# Nanobody variants against a bacterial putative transcriptional regulator

The target was a putative transcriptional regulator from bacteria: MGSVNNKLRYYRRIKDLTQDELGAALDVTRHTILAIEKRKYEPSIALALKIASFFGVPVEEMFFLEDGEEDDQCSD

The starting nanobody, numbered sequentially along its chain: QLQLVESGGGLVQAGGSMRLSCAASGSIADSMMGWHRQAPGKQRELVAAILKGVTNYDDSVKGRFTISRDNTKNTVYLQMNSLKVEDTAVYYCARLDTDILVWGYWGQGTQVTVSS

All structures and shifts in binding were computed by a model, not measured.

## CDR1 and CDR2 around target F54

The first mutant carried M32T in CDR1, where the methionine lay against target K50, S53 and F54. It ranked far worse than the starting design, which remained the baseline. The model found no reliable placement for it, possibly because threonine is too short to cover that surface.

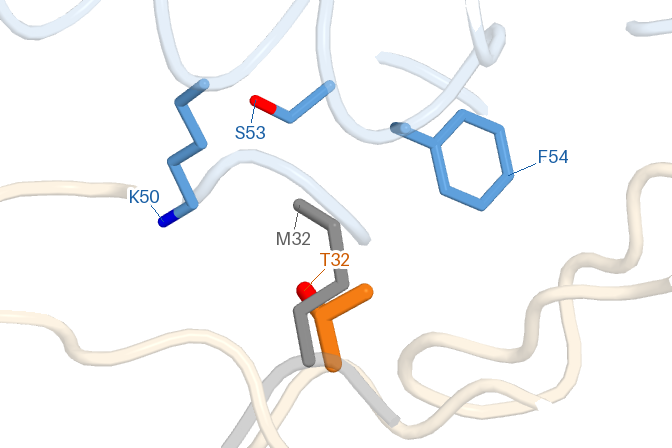
M32T beside target K50, S53 and F54, with the old side chain gray, the new one orange and target residues blue. Throughout, dashed lines are the polar contacts of just the one model drawn; some don't hold up in repeat predictions, and the text doesn't count them.

N56D changed a CDR2 asparagine that touched target K15, F54 and F55 and hydrogen-bonded to the F54 backbone. This was a far poorer predicted binder, with no dependable pose. Aspartate has nearly the same shape but is charged and lacks the amide donor, so it probably could not keep that bond.

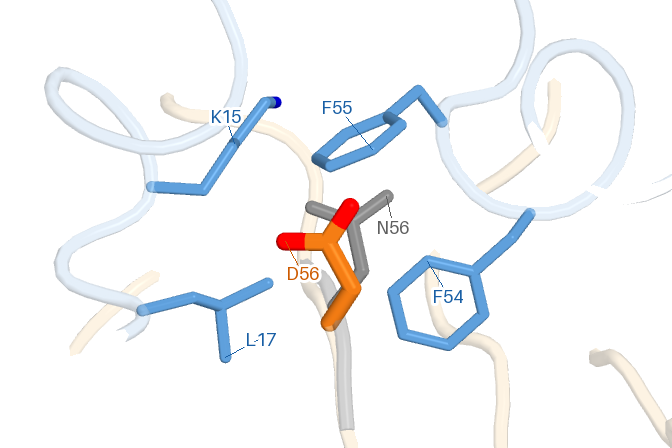
N56D overlaid on the baseline pose, with target K15, L17, F54 and F55.

## CDR3 and CDR2 near target S53 and A25

V102Q replaced a CDR3 valine that had no consistent contact with the target. The mutant came out ahead in the prediction and became the baseline. The glutamine only grazed target S53, so the contacts did not really explain the gain. A polar side chain may simply have suited the interface rim.

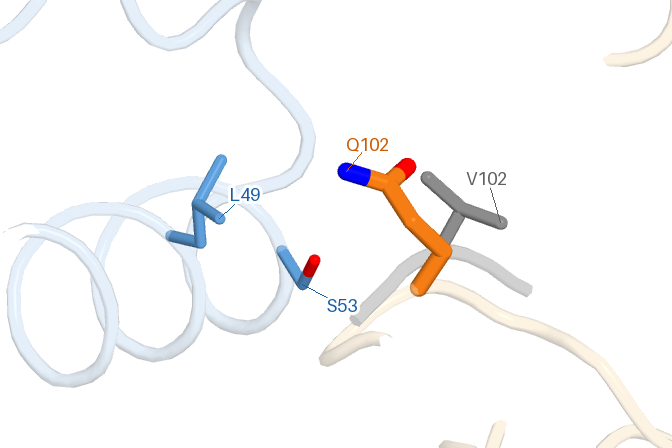
V102Q with target L49 and S53.

In CDR2, K52Y changed a lysine that rested on target A25 and formed a salt bridge with target D27. It ranked far worse, and the model could not settle on a complex. A rigid aromatic ring may have been too bulky beside the helix carrying A25.

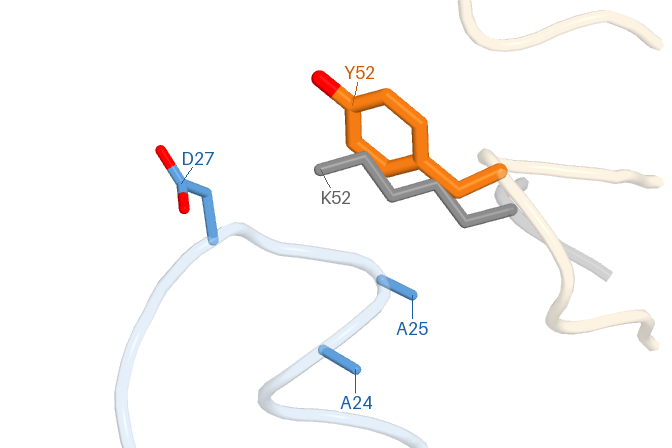
K52Y with target A24, A25 and D27.

Two residues along, V54W replaced a valine nestled against target L17, E21 and A25. This mutant came out far behind in the prediction. Its placement was uncertain, but tryptophan plausibly overfilled a space sized for valine.

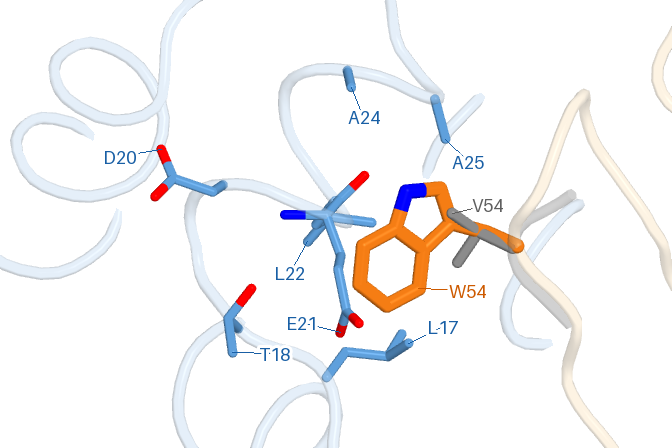
V54W on the baseline pose, with target residues including L17, E21 and A25.

L96Y changed a CDR3 leucine that only brushed target K50 and S53. It was a better predicted binder and joined V102Q in the baseline. The tyrosine lay against both residues and hydrogen-bonded to the K50 backbone. Meanwhile, binder L51 gained contact with target K50 and binder M32 lost it. The longer side chain probably closed a gap, bringing its hydroxyl within reach of the helix backbone.

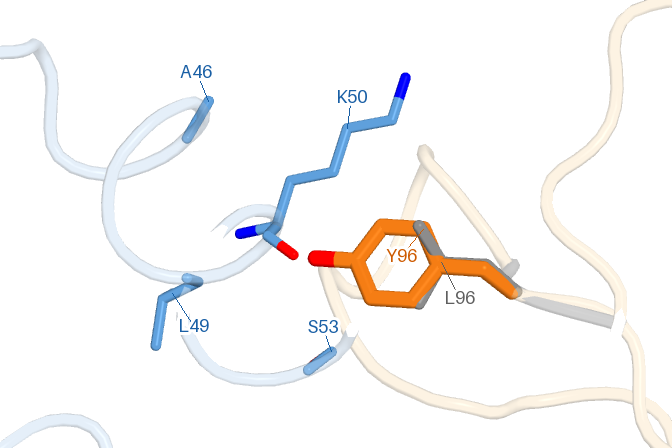
L96Y with target A46, L49, K50 and S53.

## Along the target helix from A46 to F55

N56Y returned to the CDR2 asparagine, which by now hydrogen-bonded to target K15 as well as the F54 backbone, while still touching F55. The mutant ranked far worse and had no trustworthy pose. Tyrosine can donate a hydrogen bond, but its hydroxyl likely sat too far out to stand in for the amide.

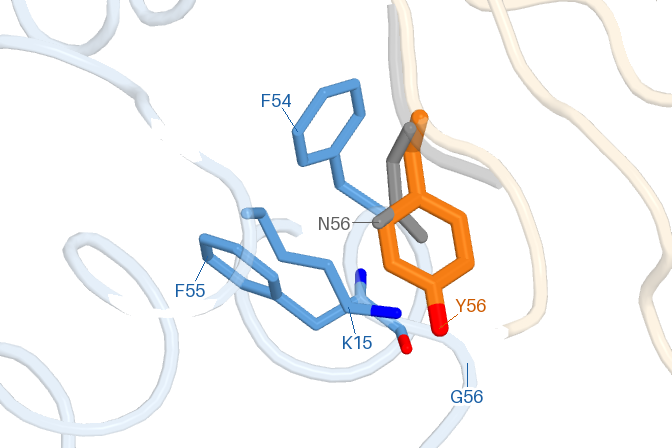
N56Y superimposed on the baseline pose, with target K15, F54, F55 and G56.

L101N changed the CDR3 leucine covering target A46 and L49. The result was a far poorer predicted binder that the model could not place reliably. Both target side chains are nonpolar, so an amide there would presumably give up water without finding new hydrogen-bond partners.

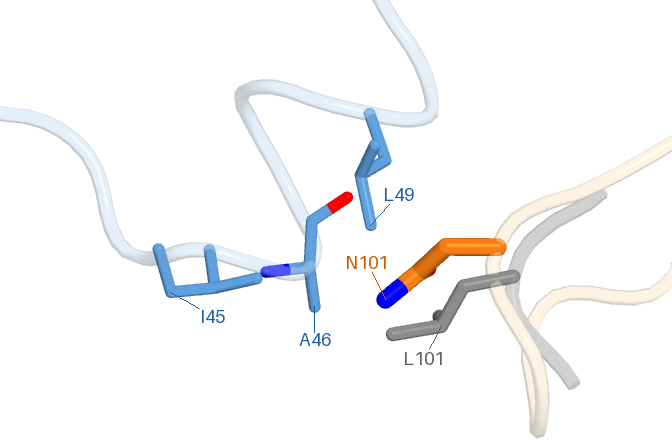
L101N on the baseline pose, with target I45, A46 and L49.

Back in CDR1, M32I replaced the methionine, now in contact with target S53 and F54. It came out far behind in the prediction, with no well-defined complex. Hydrophobicity alone was apparently not enough. Like threonine, isoleucine branches next to the backbone and lacks methionine's flexible reach.

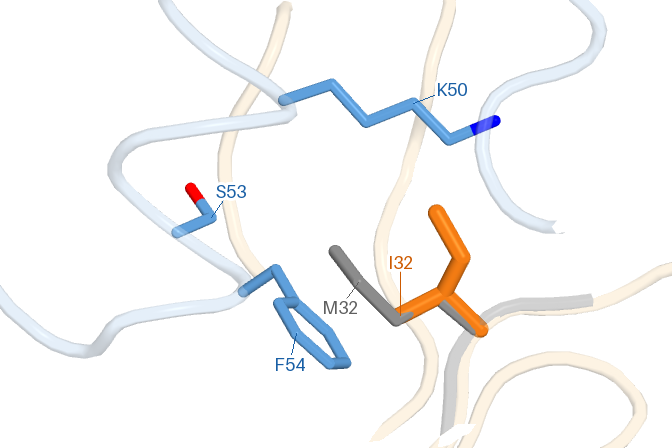
M32I overlaid on the baseline pose, with target K50, S53 and F54.

W103Y exchanged one aromatic for another where CDR3 leaned on target S53. It ranked about the same, so the baseline kept tryptophan. Tyrosine preserved the S53 contact, suggesting that one ring was enough to cover this small residue.

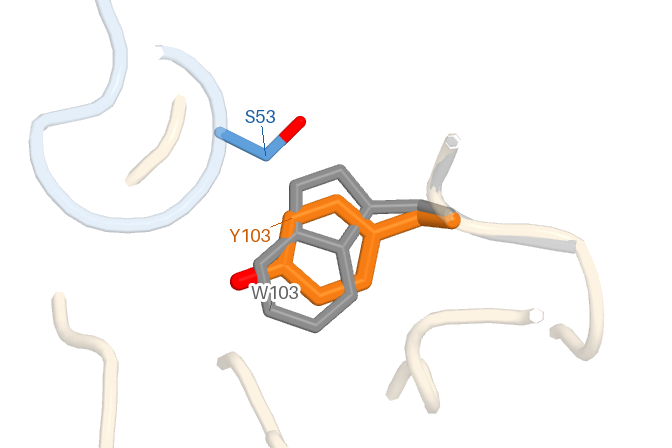
W103Y with target S53.

M32T was then tried on the baseline carrying Q102 and Y96, where the methionine touched target S53 and F54. It again ranked far worse, without a credible pose. Methionine therefore seemed to matter even when it no longer touched target K50.

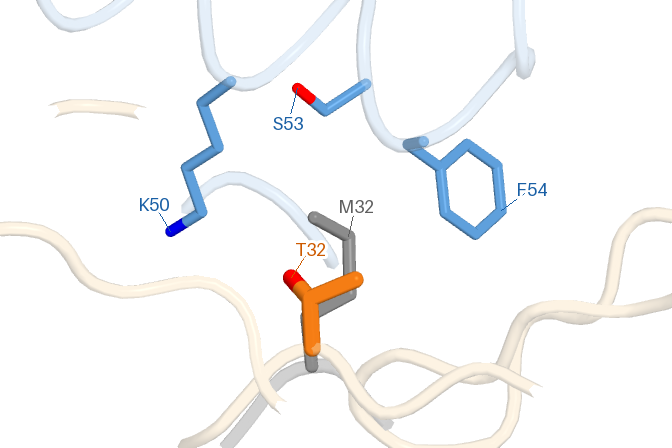
M32T with target K50, S53 and F54.

L51F changed a CDR2 leucine that spanned target A25, K50 and F54. This mutant was a far poorer predicted binder, and its binding geometry was unresolved. The leucine sat where two target helices met, and a broad, flat ring probably did not fit that junction.

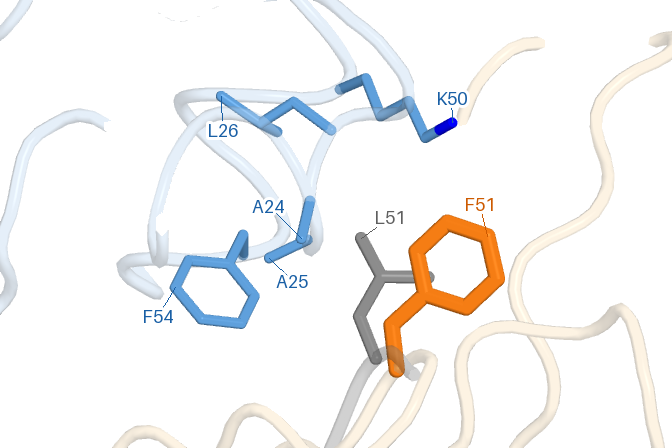
L51F with target A24, A25, L26, K50 and F54.

L101F made the same exchange in CDR3, at the leucine over target A46 and L49. It came out level in the prediction and was not carried forward. Phenylalanine kept both contacts. Together with L101N, this suggested that the patch needed nonpolar cover but allowed some freedom in shape.

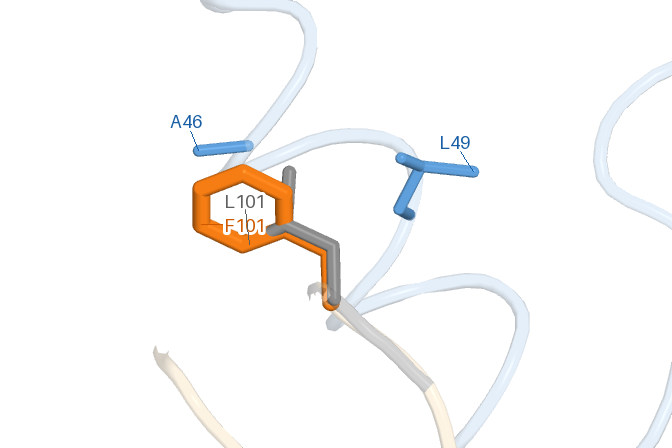
L101F with target A46 and L49.

## CDR2 from target F54 across to A25

N56W put tryptophan in place of the asparagine bonded to target K15 and the F54 backbone. The mutant ranked far worse, and no convincing complex emerged. The indole has an NH donor, but its bulk likely ruled out asparagine's close approach.

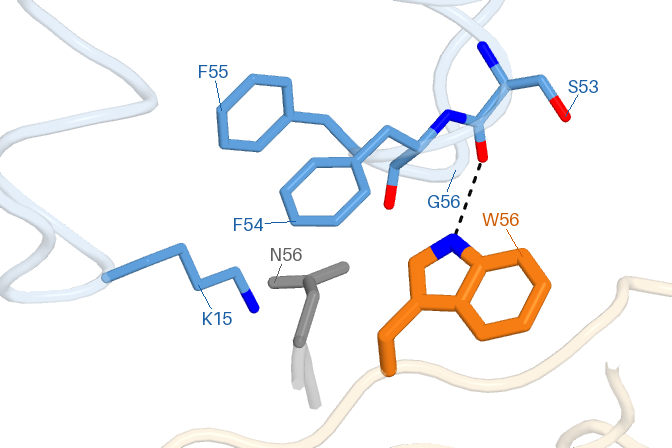
N56W with target K15, S53, F54, F55 and G56.

A49M lengthened a binder alanine that sat directly against target F54. It came out far behind in the prediction and could not be positioned with confidence. Since a methyl group already reached the target, there was probably no room for a longer chain.

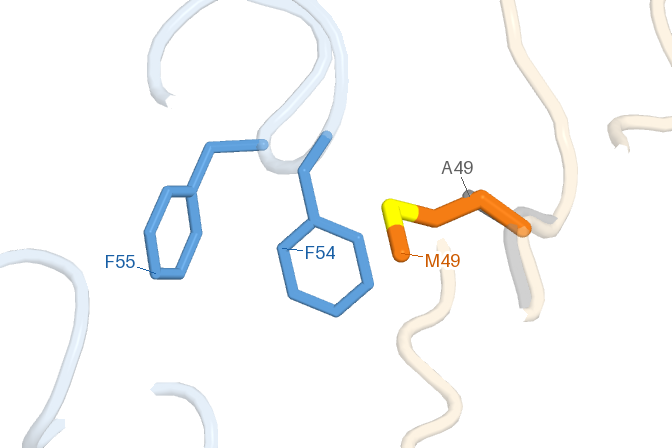
A49M on the baseline pose, with target F54 and F55.

N56M placed a flexible, nonpolar side chain where the asparagine met target K15, F54 and F55. It was a far poorer predicted binder, with an uncertain pose. Charged, aromatic and aliphatic replacements had now all fared alike, pointing to a need for the short, neutral amide and its backbone hydrogen bond.

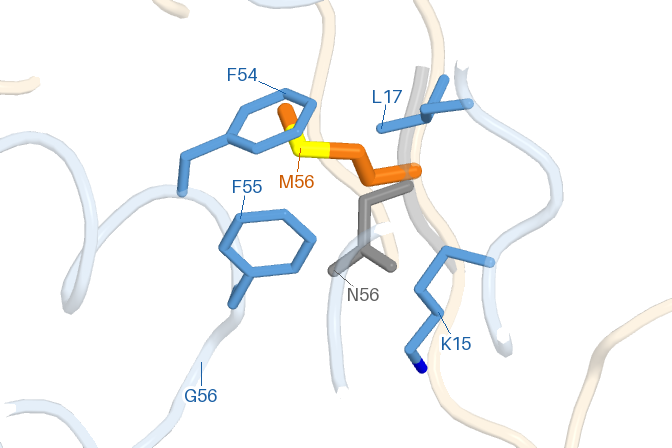
N56M overlaid on the baseline pose, with target K15, L17, F54, F55 and G56.

K52N changed the lysine that touched target A25 and paired with target D27. It ranked better and became the baseline. Asparagine stayed against A25 and hydrogen-bonded to its backbone, although the salt bridge disappeared and binder V54 lost contact with target L17. A short-range backbone bond may have been worth more than a salt bridge from a mobile lysine. This also suggested that K52Y had suffered from its bulk more than from the lost charge.

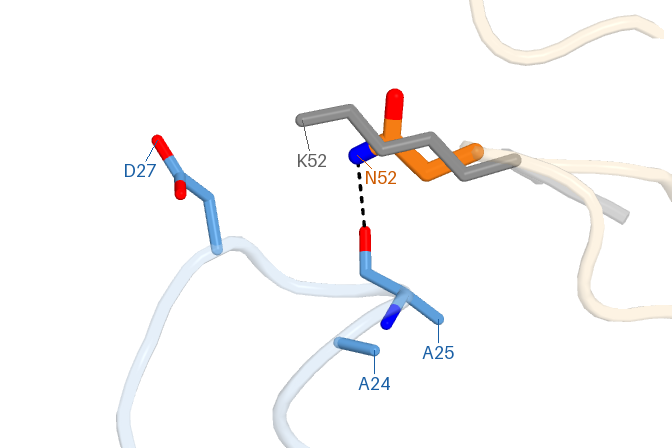
K52N with target A24, A25 and D27.

## The whole interface

The best design combined K52N, L96Y and V102Q and was a far better predicted binder than the start: QLQLVESGGGLVQAGGSMRLSCAASGSIADSMMGWHRQAPGKQRELVAAILNGVTNYDDSVKGRFTISRDNTKNTVYLQMNSLKVEDTAVYYCARYDTDILQWGYWGQGTQVTVSS

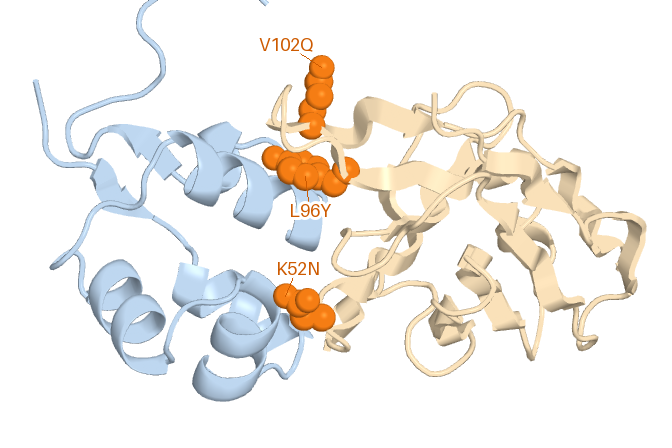
The final complex, with the target pale blue, the binder pale orange and side chains differing from the start as orange spheres.

The predictions favored a close fit around target F54, supplied by the binder's flexible M32, small A49, aliphatic L51 and hydrogen-bonding N56. Every replacement tried at those positions ranked far worse. Nearby, the binder's Y57 backbone bonded to target K15, and framework D59 and K62 formed salt bridges with target K15 and D16, respectively, though no mutant tested these.

Around that core, the predictions favored side chains able to hydrogen-bond to the target backbone: asparagine at binder position 52 for target A25, and tyrosine at 96 for target K50. In CDR3 they also preferred glutamine to valine at 102, and accepted leucine or phenylalanine at 101 and tryptophan or tyrosine at 103.

They argued against added bulk at binder positions 49, 51, 52 and 54, short branched residues at 32, a polar amide at 101, and giving up the asparagine at 56.